Substitutions in a nanobody designed against an XRE family regulator

The binder covers a surface made of a helix, neighbouring strands and nearby loops, where nonpolar side chains lie among charged ones. This surface belongs to the target, an XRE family transcriptional regulator from Methanomicrobiales. Every structure and outcome described here is a computed prediction, and none comes from an experiment.

Target sequence: MPRKNKAIVRRLMKKGFDARMSKHIKLVFMYNGCDTGIRTWVSHGTKEISDRLLSRMAEQLNLSRQQFLDLIDCRLDEAGLVAVYKEMHLL

Starting nanobody sequence: QVQLVESGGGLVQTGGSLRLSCAASGRTSSILGMGWFRQAPGKEREFVSSINFIFDITFYANSVKGRFTISRDNAKNTVYLQMNSLKAEDTAVYYCAAGLRERGVGLRESSYAYWGQGTQVTVSS

In silico complex, binder last:
Amino acid sequence: MPRKNKAIVRRLMKKGFDARMSKHIKLVFMYNGCDTGIRTWVSHGTKEISDRLLSRMAEQLNLSRQQFLDLIDCRLDEAGLVAVYKEMHLL
Amino acid sequence: QVQLVESGGGLVQTGGSLRLSCAASGRTSSILGMGWFRQAPGKEREFVSSINFIFDITFYANSVKGRFTISRDNAKNTVYLQMNSLKAEDTAVYYCAAGLRERGVGLRESSYAYWGQGTQVTVSS
Repeated sequence: MPRKNKAIVRRLMKKGFDARMSKHIKLVFMYNGCDTGIRTWVSHGTKEISDRLLSRMAEQLNLSRQQFLDLIDCRLDEAGLVAVYKEMHLL
Repeated sequence: QVQLVESGGGLVQTGGSLRLSCAASGRTSSILGMGWFRQAPGKEREFVSSINFIFDITFYANSVKGRFTISRDNAKNTVYLQMNSLKAEDTAVYYCAAGLRERGVGLRESSYAYWGQGTQVTVSS
């Protein structure tokens, strides 16, 4: 699946993230209507996100690189993400 | 402050079409996205569709995908919901909502700062 900024924003928003606009596009995981503090960001550009940036986004979201890829490639849904975060005691 | 006014609701037979409009006024430059929610009697308000102004990304609830289309007219600060192939289950009060740049936009009603008064859509057989 393509991994341009637009696609990543769309896929994370479908998985319970809100988008906010500042210097960057911030993506914040919301749970029970509350900002969890689990967040990442992408630039405003439309270019493909590099492997280095994907690894940074995974780290910011407290996920392995493979877990993050599963999330944005739609192998991990929102319920699955909630389960991962609960196992980590982040929720 | 942002004000939202819905229009275009009404009574329609199954299989019919309606077009809802939501006109935004006030501090419209602070809006990052707009969406539609609906509430049927005795049910909780649910997401229908939204458009994010970042990349013009559109979202649809699975129950309306392929039948409803959200669009916007940036010059008029207005979003539209074209509703085709209407079913009895689409009967509800439809609410327009707006999310702000700093507060965010999402697929949950809690993401949206401003709301319209609602417009009734009734689909009869």

Residues are numbered sequentially along each chain, not by an antibody scheme. Each round makes one substitution in the parent sequence, meaning the best design so far.

Round 1. Problem: What does N52G, in the binder's CDR2 loop, do to the interface? Solution: The modelled interface deteriorates sharply, and the parent sequence stays. Asn52 only grazes target Val9, Met13 and Ala19, yet with glycine the binder cannot be placed with confidence. Removing the side chain may leave a gap or loosen the loop.

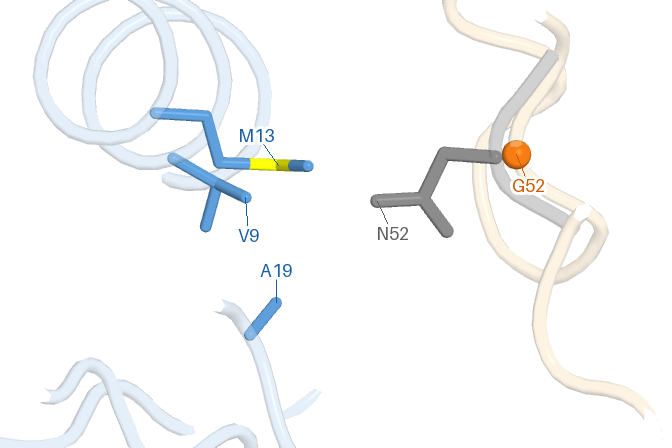
N52G, with the old side chain in gray, the new residue in orange, and target Val9, Met13 and Ala19 in blue. Here and below, any dashes link polar atoms that lie close in one sampled model; the description keeps to bonds found in a majority of the models.

Round 2. Problem: How does N52F, an aromatic ring at the same position, compare? Solution: Predicted binding is stronger, and this becomes the parent sequence. Phe52 rests against target Val9, Met13, Ala19 and Ile25, although binder Ile54 loses contact with target Met21. The ring probably fills a nonpolar patch that the small, polar asparagine leaves mostly uncovered.

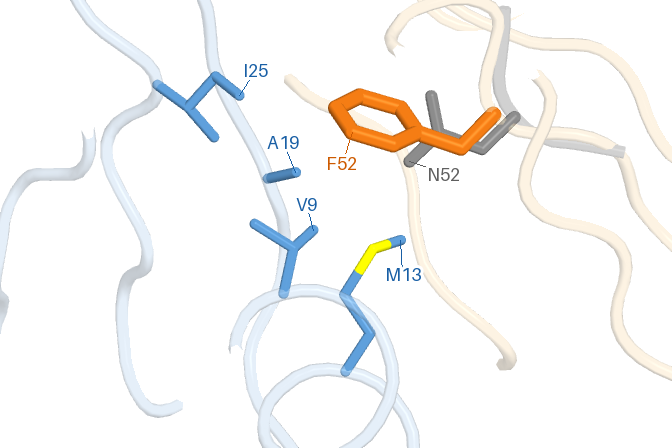
N52F beside target Val9, Met13, Ala19 and Ile25.

Round 3. Problem: What follows when E102S removes a negative charge from CDR3? Solution: The substitution is predicted to be neutral and is not kept. Glutamate and serine alike only brush target Arg20, so the charge seems to contribute little. Binder Leu107 loses its packing against target Lys14 without evident cost.

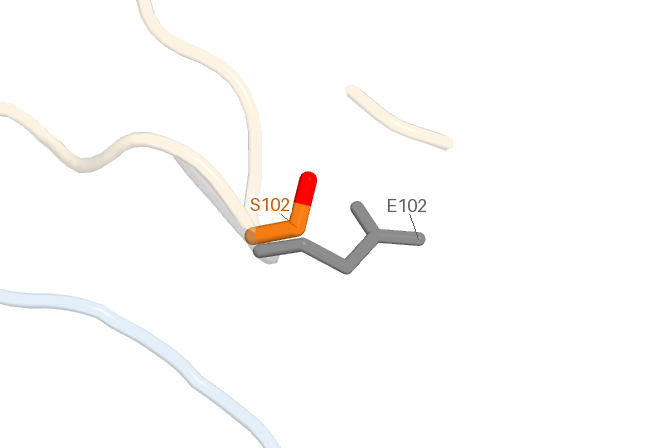
E102S, with no target residue near enough to be drawn.

Round 4. Problem: G104D adds an acidic side chain to CDR3, but with what effect? Solution: The design is less likely to bind, by the model, and is set aside. Gly104 lightly touches target Ala19 and Arg20. Asp104 meets target Asp18 and Val28 and forms a salt bridge with Arg20, but sits near the like charge of Asp35. Binder Ile54 regains target Met21, while binder Arg101 loses its backbone hydrogen bond and packing there, and the backbone of binder Arg103 releases target Arg20. These losses and the repulsion may outweigh the gains.

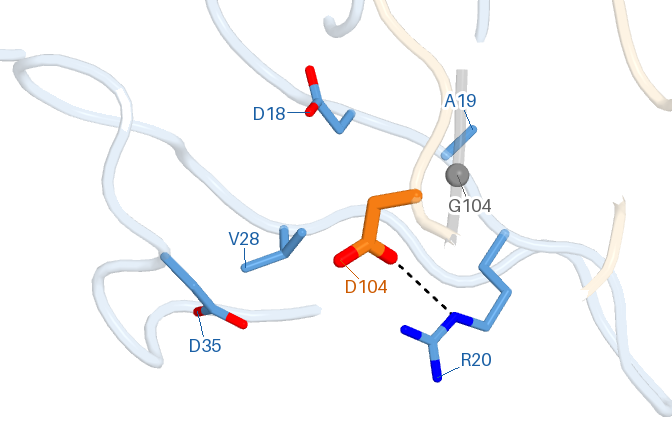
G104D among target Asp18, Ala19, Arg20, Val28 and Asp35.

Round 5. Problem: What does a large ring do in E102W? Solution: Predicted binding is essentially unchanged, so the parent sequence stands. Trp102 makes only glancing contact with target Arg20 and Met21, much as glutamate does with Arg20. Together with the serine result, this suggests a tolerant position at the edge of the interface.

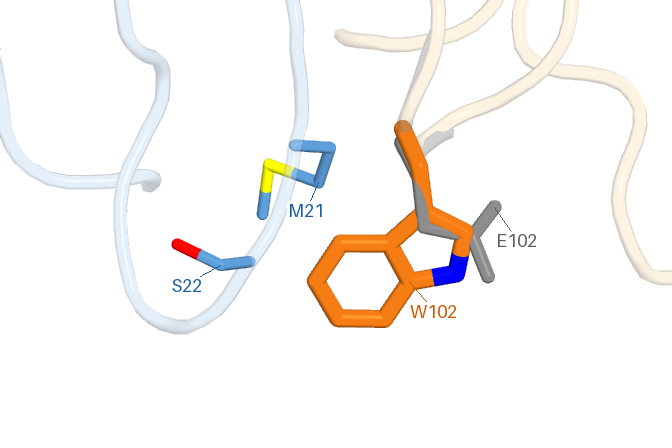
E102W near target Met21 and Ser22.

Round 6. Problem: How does R108F, trading a CDR3 charge for a ring, fare? Solution: It is predicted to be deleterious and is dropped. Arg108 forms a salt bridge with target Glu78, whereas Phe108 lies against target Gly16 and Met30. The new nonpolar contact apparently does not repay the lost charge pair.

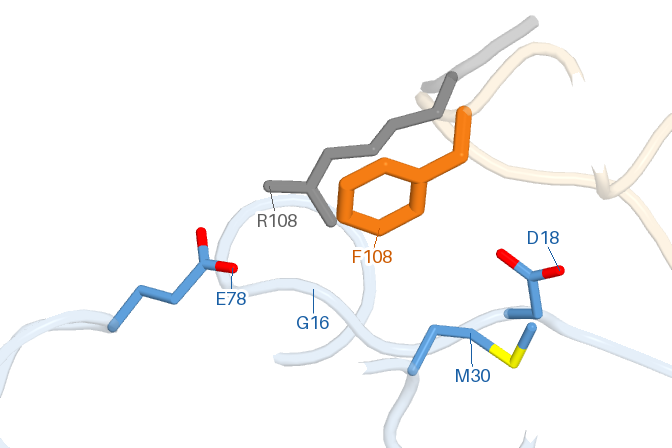
R108F with target Gly16, Asp18, Met30 and Glu78.

Round 7. Problem: What happens when G104V introduces a branched, uncharged side chain? Solution: Predicted binding is much weaker, and glycine stays. Val104 contacts target Asp18 and binder Ile54 regains target Met21, but binder Arg103 loses its backbone hydrogen bond to target Arg20, and binder Leu107 leaves target Lys14. Since aspartate also disturbs its neighbours, the loop may depend on glycine's small size or backbone freedom.

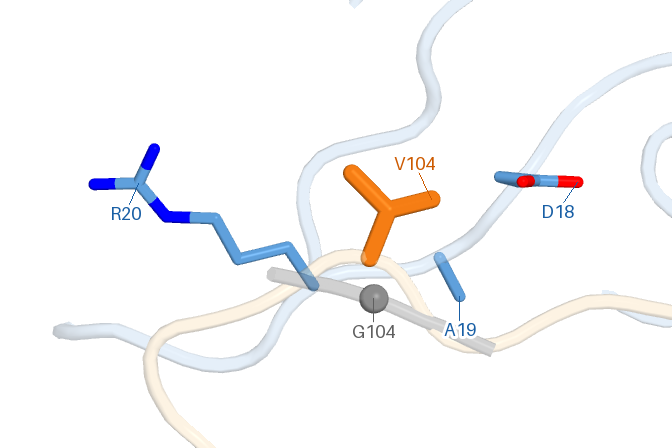
G104V beside target Asp18, Ala19 and Arg20.

Round 8. Problem: What comes of F55L, which makes an aromatic CDR2 side chain aliphatic? Solution: The modelled interface improves, and Leu55 joins Phe52 in the parent sequence. Phe55 lies against target Asn5, Lys6, Ile25 and His44. Leu55 gives up Asn5, keeps the others and adds a hydrogen bond from its backbone to Lys6. Binder Ile54 now reaches target Met21, and binder Leu107 reaches target Met13. The smaller side chain may let the loops settle closer.

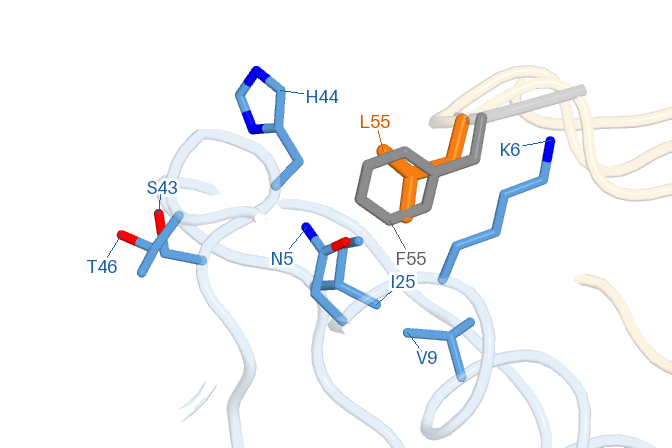
F55L with nearby target residues, including Asn5, Lys6, Ile25 and His44.

Round 9. Problem: How does the interface respond to G106L in CDR3? Solution: The design is far less likely to bind, by the model, and is discarded. Gly106 skims target Met13 and Asp18, while Leu106 finds no consistent contact. Backbone hydrogen bonds from binder Arg101 to target Met21 and from binder Val105 to target Ala19 disappear, as does the packing of binder Leu32 against target Arg20. Binder Arg108 gains a salt bridge with target Asp18, but the added bulk seems to displace the loop from the target strand.

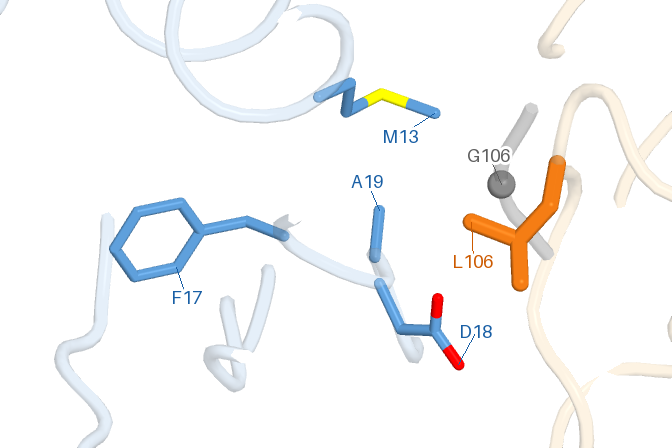
G106L near target Met13, Phe17, Asp18 and Ala19.

Round 10. Problem: What about added bulk next door, in V105F? Solution: The modelled interface holds level, and the substitution is not adopted. The backbone hydrogen bond with target Ala19 survives, Phe105 adds contact with target Met13, and binder Leu32 picks up target Ala19. This position probably contributes mainly through its backbone.

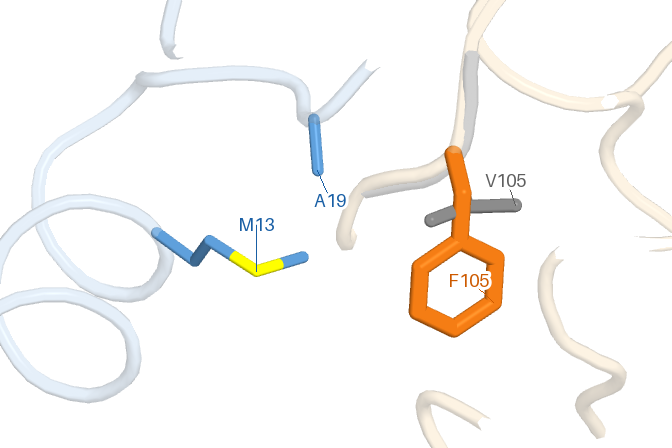
V105F beside target Met13 and Ala19.

Round 11. Problem: What difference does the hydroxyl group of F52Y make? Solution: Predicted binding is weaker, so Phe52 remains. Tyrosine covers the same target residues, Val9, Met13, Ala19 and Ile25, so the contacts alone do not explain the result. One possibility is the cost of burying a polar group in a nonpolar patch.

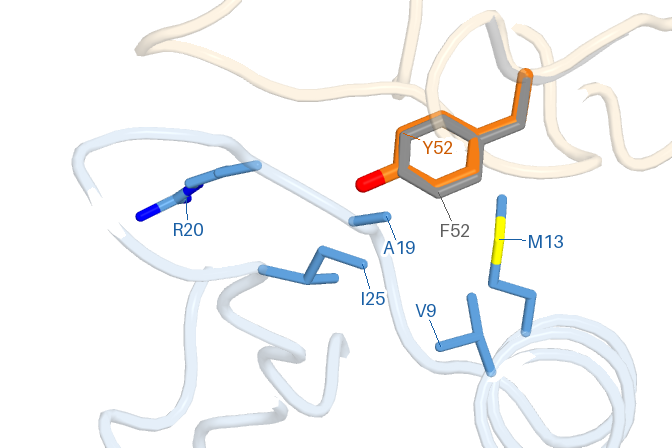
F52Y among target Val9, Met13, Ala19, Arg20 and Ile25.

Round 12. Problem: What does L32F, a larger hydrophobic residue in CDR1, bring? Solution: It is predicted to be strongly deleterious, and leucine is retained. Leu32 lies against target Arg20 and Met21, whereas Phe32 keeps only Met21. Binder Arg101 gains a hydrogen bond to the backbone of target Met21. The rigid ring may fit this strand poorly, though the contact changes look modest for so large an effect.

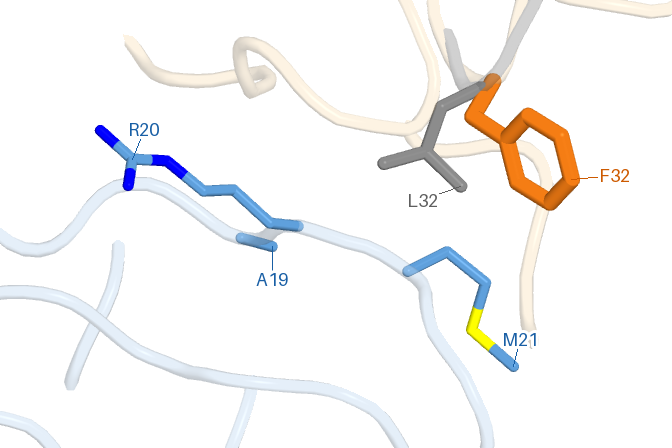
L32F with target Ala19, Arg20 and Met21.

Round 13. Problem: How does T58W in CDR2 affect the design? Solution: It is about as likely to bind as before, by the model, and Thr58 stays. The backbone hydrogen bond from position 58 to target Arg10 gives way to a faint contact, while the backbone of binder Asp56 gains a hydrogen bond to target Lys6. The loss and gain may cancel.

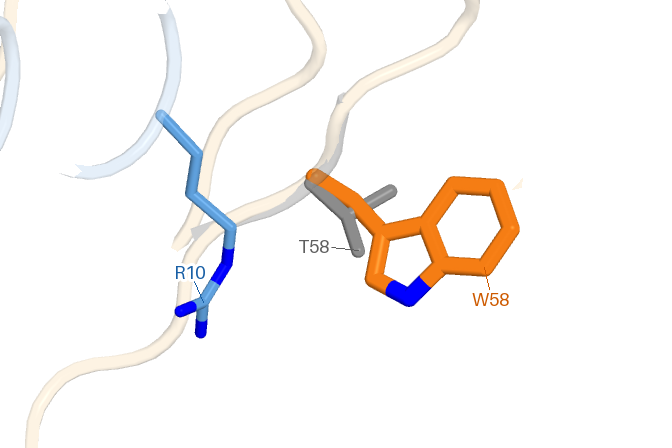
T58W beside target Arg10.

Round 14. Problem: What results from R108K, one basic residue for another? Solution: The exchange is predicted to be neutral, and the parent sequence keeps arginine. Lys108 preserves the salt bridge with target Glu78. Set beside the phenylalanine result, this suggests that positive charge matters more here than the exact side chain.

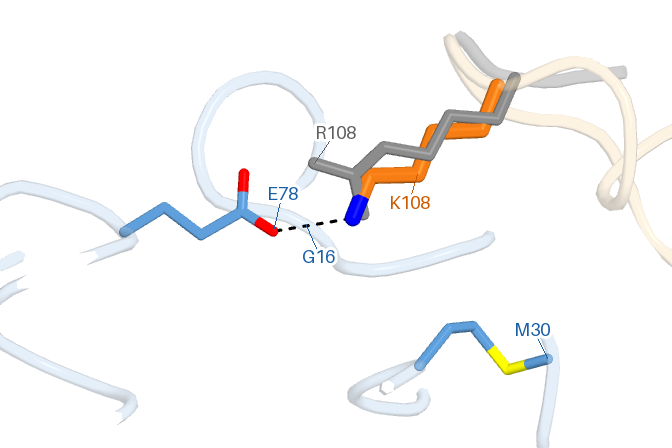
R108K with target Gly16, Met30 and Glu78.

Round 15. Problem: What is the effect of placing proline in CDR3 through L107P? Solution: The modelled interface deteriorates greatly, and Leu107 stays. Leucine leans on Met13 and Lys14 of the target helix, while proline scarcely reaches Met13. Lost hydrophobic contact is a likely cause, and proline's constrained backbone may add to it.

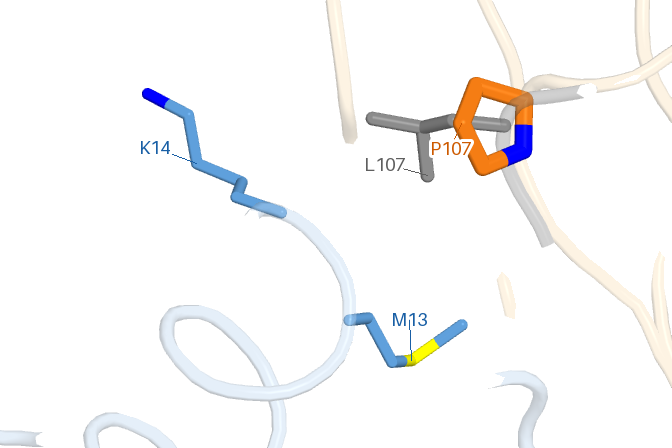
L107P near target Met13 and Lys14.

Round 16. Problem: How does L55N, a polar side chain of similar size, perform? Solution: The model makes this design less likely to bind, and it is not carried forward. Asn55 keeps the backbone hydrogen bond to target Lys6 but loses leucine's packing against target Lys6, Ile25 and His44. Being smaller than phenylalanine is apparently not enough unless the side chain is also nonpolar.

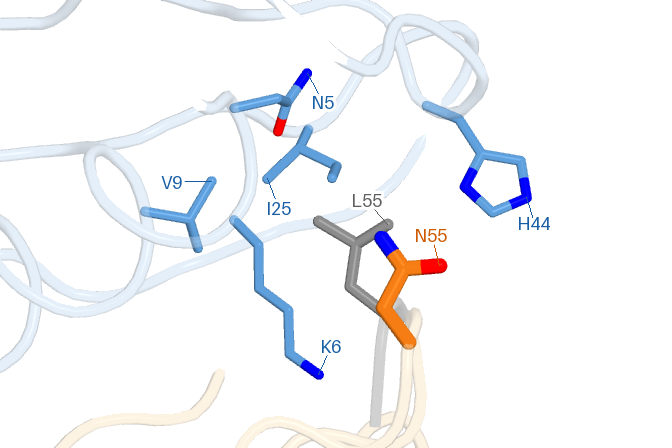
L55N among target Asn5, Lys6, Val9, Ile25 and His44.

Round 17. Problem: What happens when G106R adds a positive charge to CDR3? Solution: Predicted binding is far weaker, and the parent sequence is unchanged. Where glycine only skims the surface, Arg106 presses against target Asp18 and forms a salt bridge with it. However, binder Ser111 loses its hydrogen bond to that aspartate, binder Arg101 its backbone hydrogen bond with target Met21, and binder Leu107 its contact with target Met13. As with leucine here, a large side chain seems to disrupt the surrounding loop.

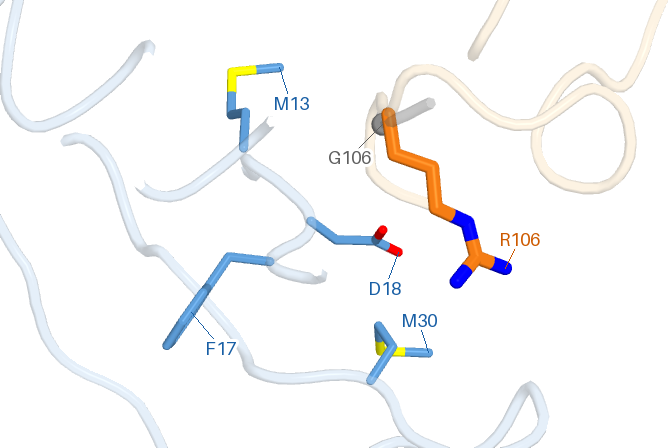
G106R with target Met13, Phe17, Asp18 and Met30.

The best design overall carries N52F and F55L. Its predicted binding is much stronger than that of the starting nanobody, and its interface is modelled with confidence.

Final sequence: QVQLVESGGGLVQTGGSLRLSCAASGRTSSILGMGWFRQAPGKEREFVSSIFFILDITFYANSVKGRFTISRDNAKNTVYLQMNSLKAEDTAVYYCAAGLRERGVGLRESSYAYWGQGTQVTVSS

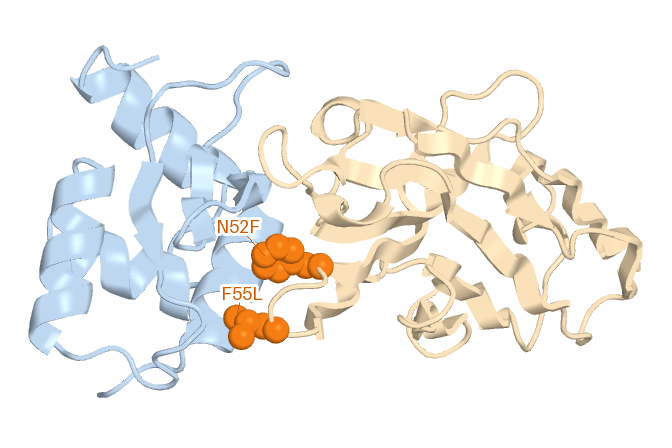
The whole final complex, with the target in pale blue, the binder in pale orange, and the side chains changed by N52F and F55L as orange spheres.

What, then, does this target want from a binder? In CDR2, the predictions favor nonpolar side chains of suitable size. Phenylalanine at position 52 covers target Val9, Met13, Ala19 and Ile25, and leucine at 55 fits against target Lys6, Ile25 and His44. Binder Ile54, Ile57 and Phe59 extend the packing, though no round tests them. In CDR1, leucine is favored over phenylalanine at 32, against target Arg20 and Met21.

In CDR3, the predictions favor keeping the backbones of binder Arg101 and Val105 paired with target Met21 and Ala19, with glycine at binder positions 104 and 106. They also favor leucine at 107 against the target helix, and arginine or lysine at 108 opposite target Glu78. Binder positions 58, 102 and 105 tolerate the substitutions tried, without gain.

The predictions argue against glycine or polar groups at 52, asparagine at 55, proline at 107 and loss of the charge at 108. They also disfavor adding side chains at 104 or 106, where even a new salt bridge comes at the expense of the loop's existing contacts.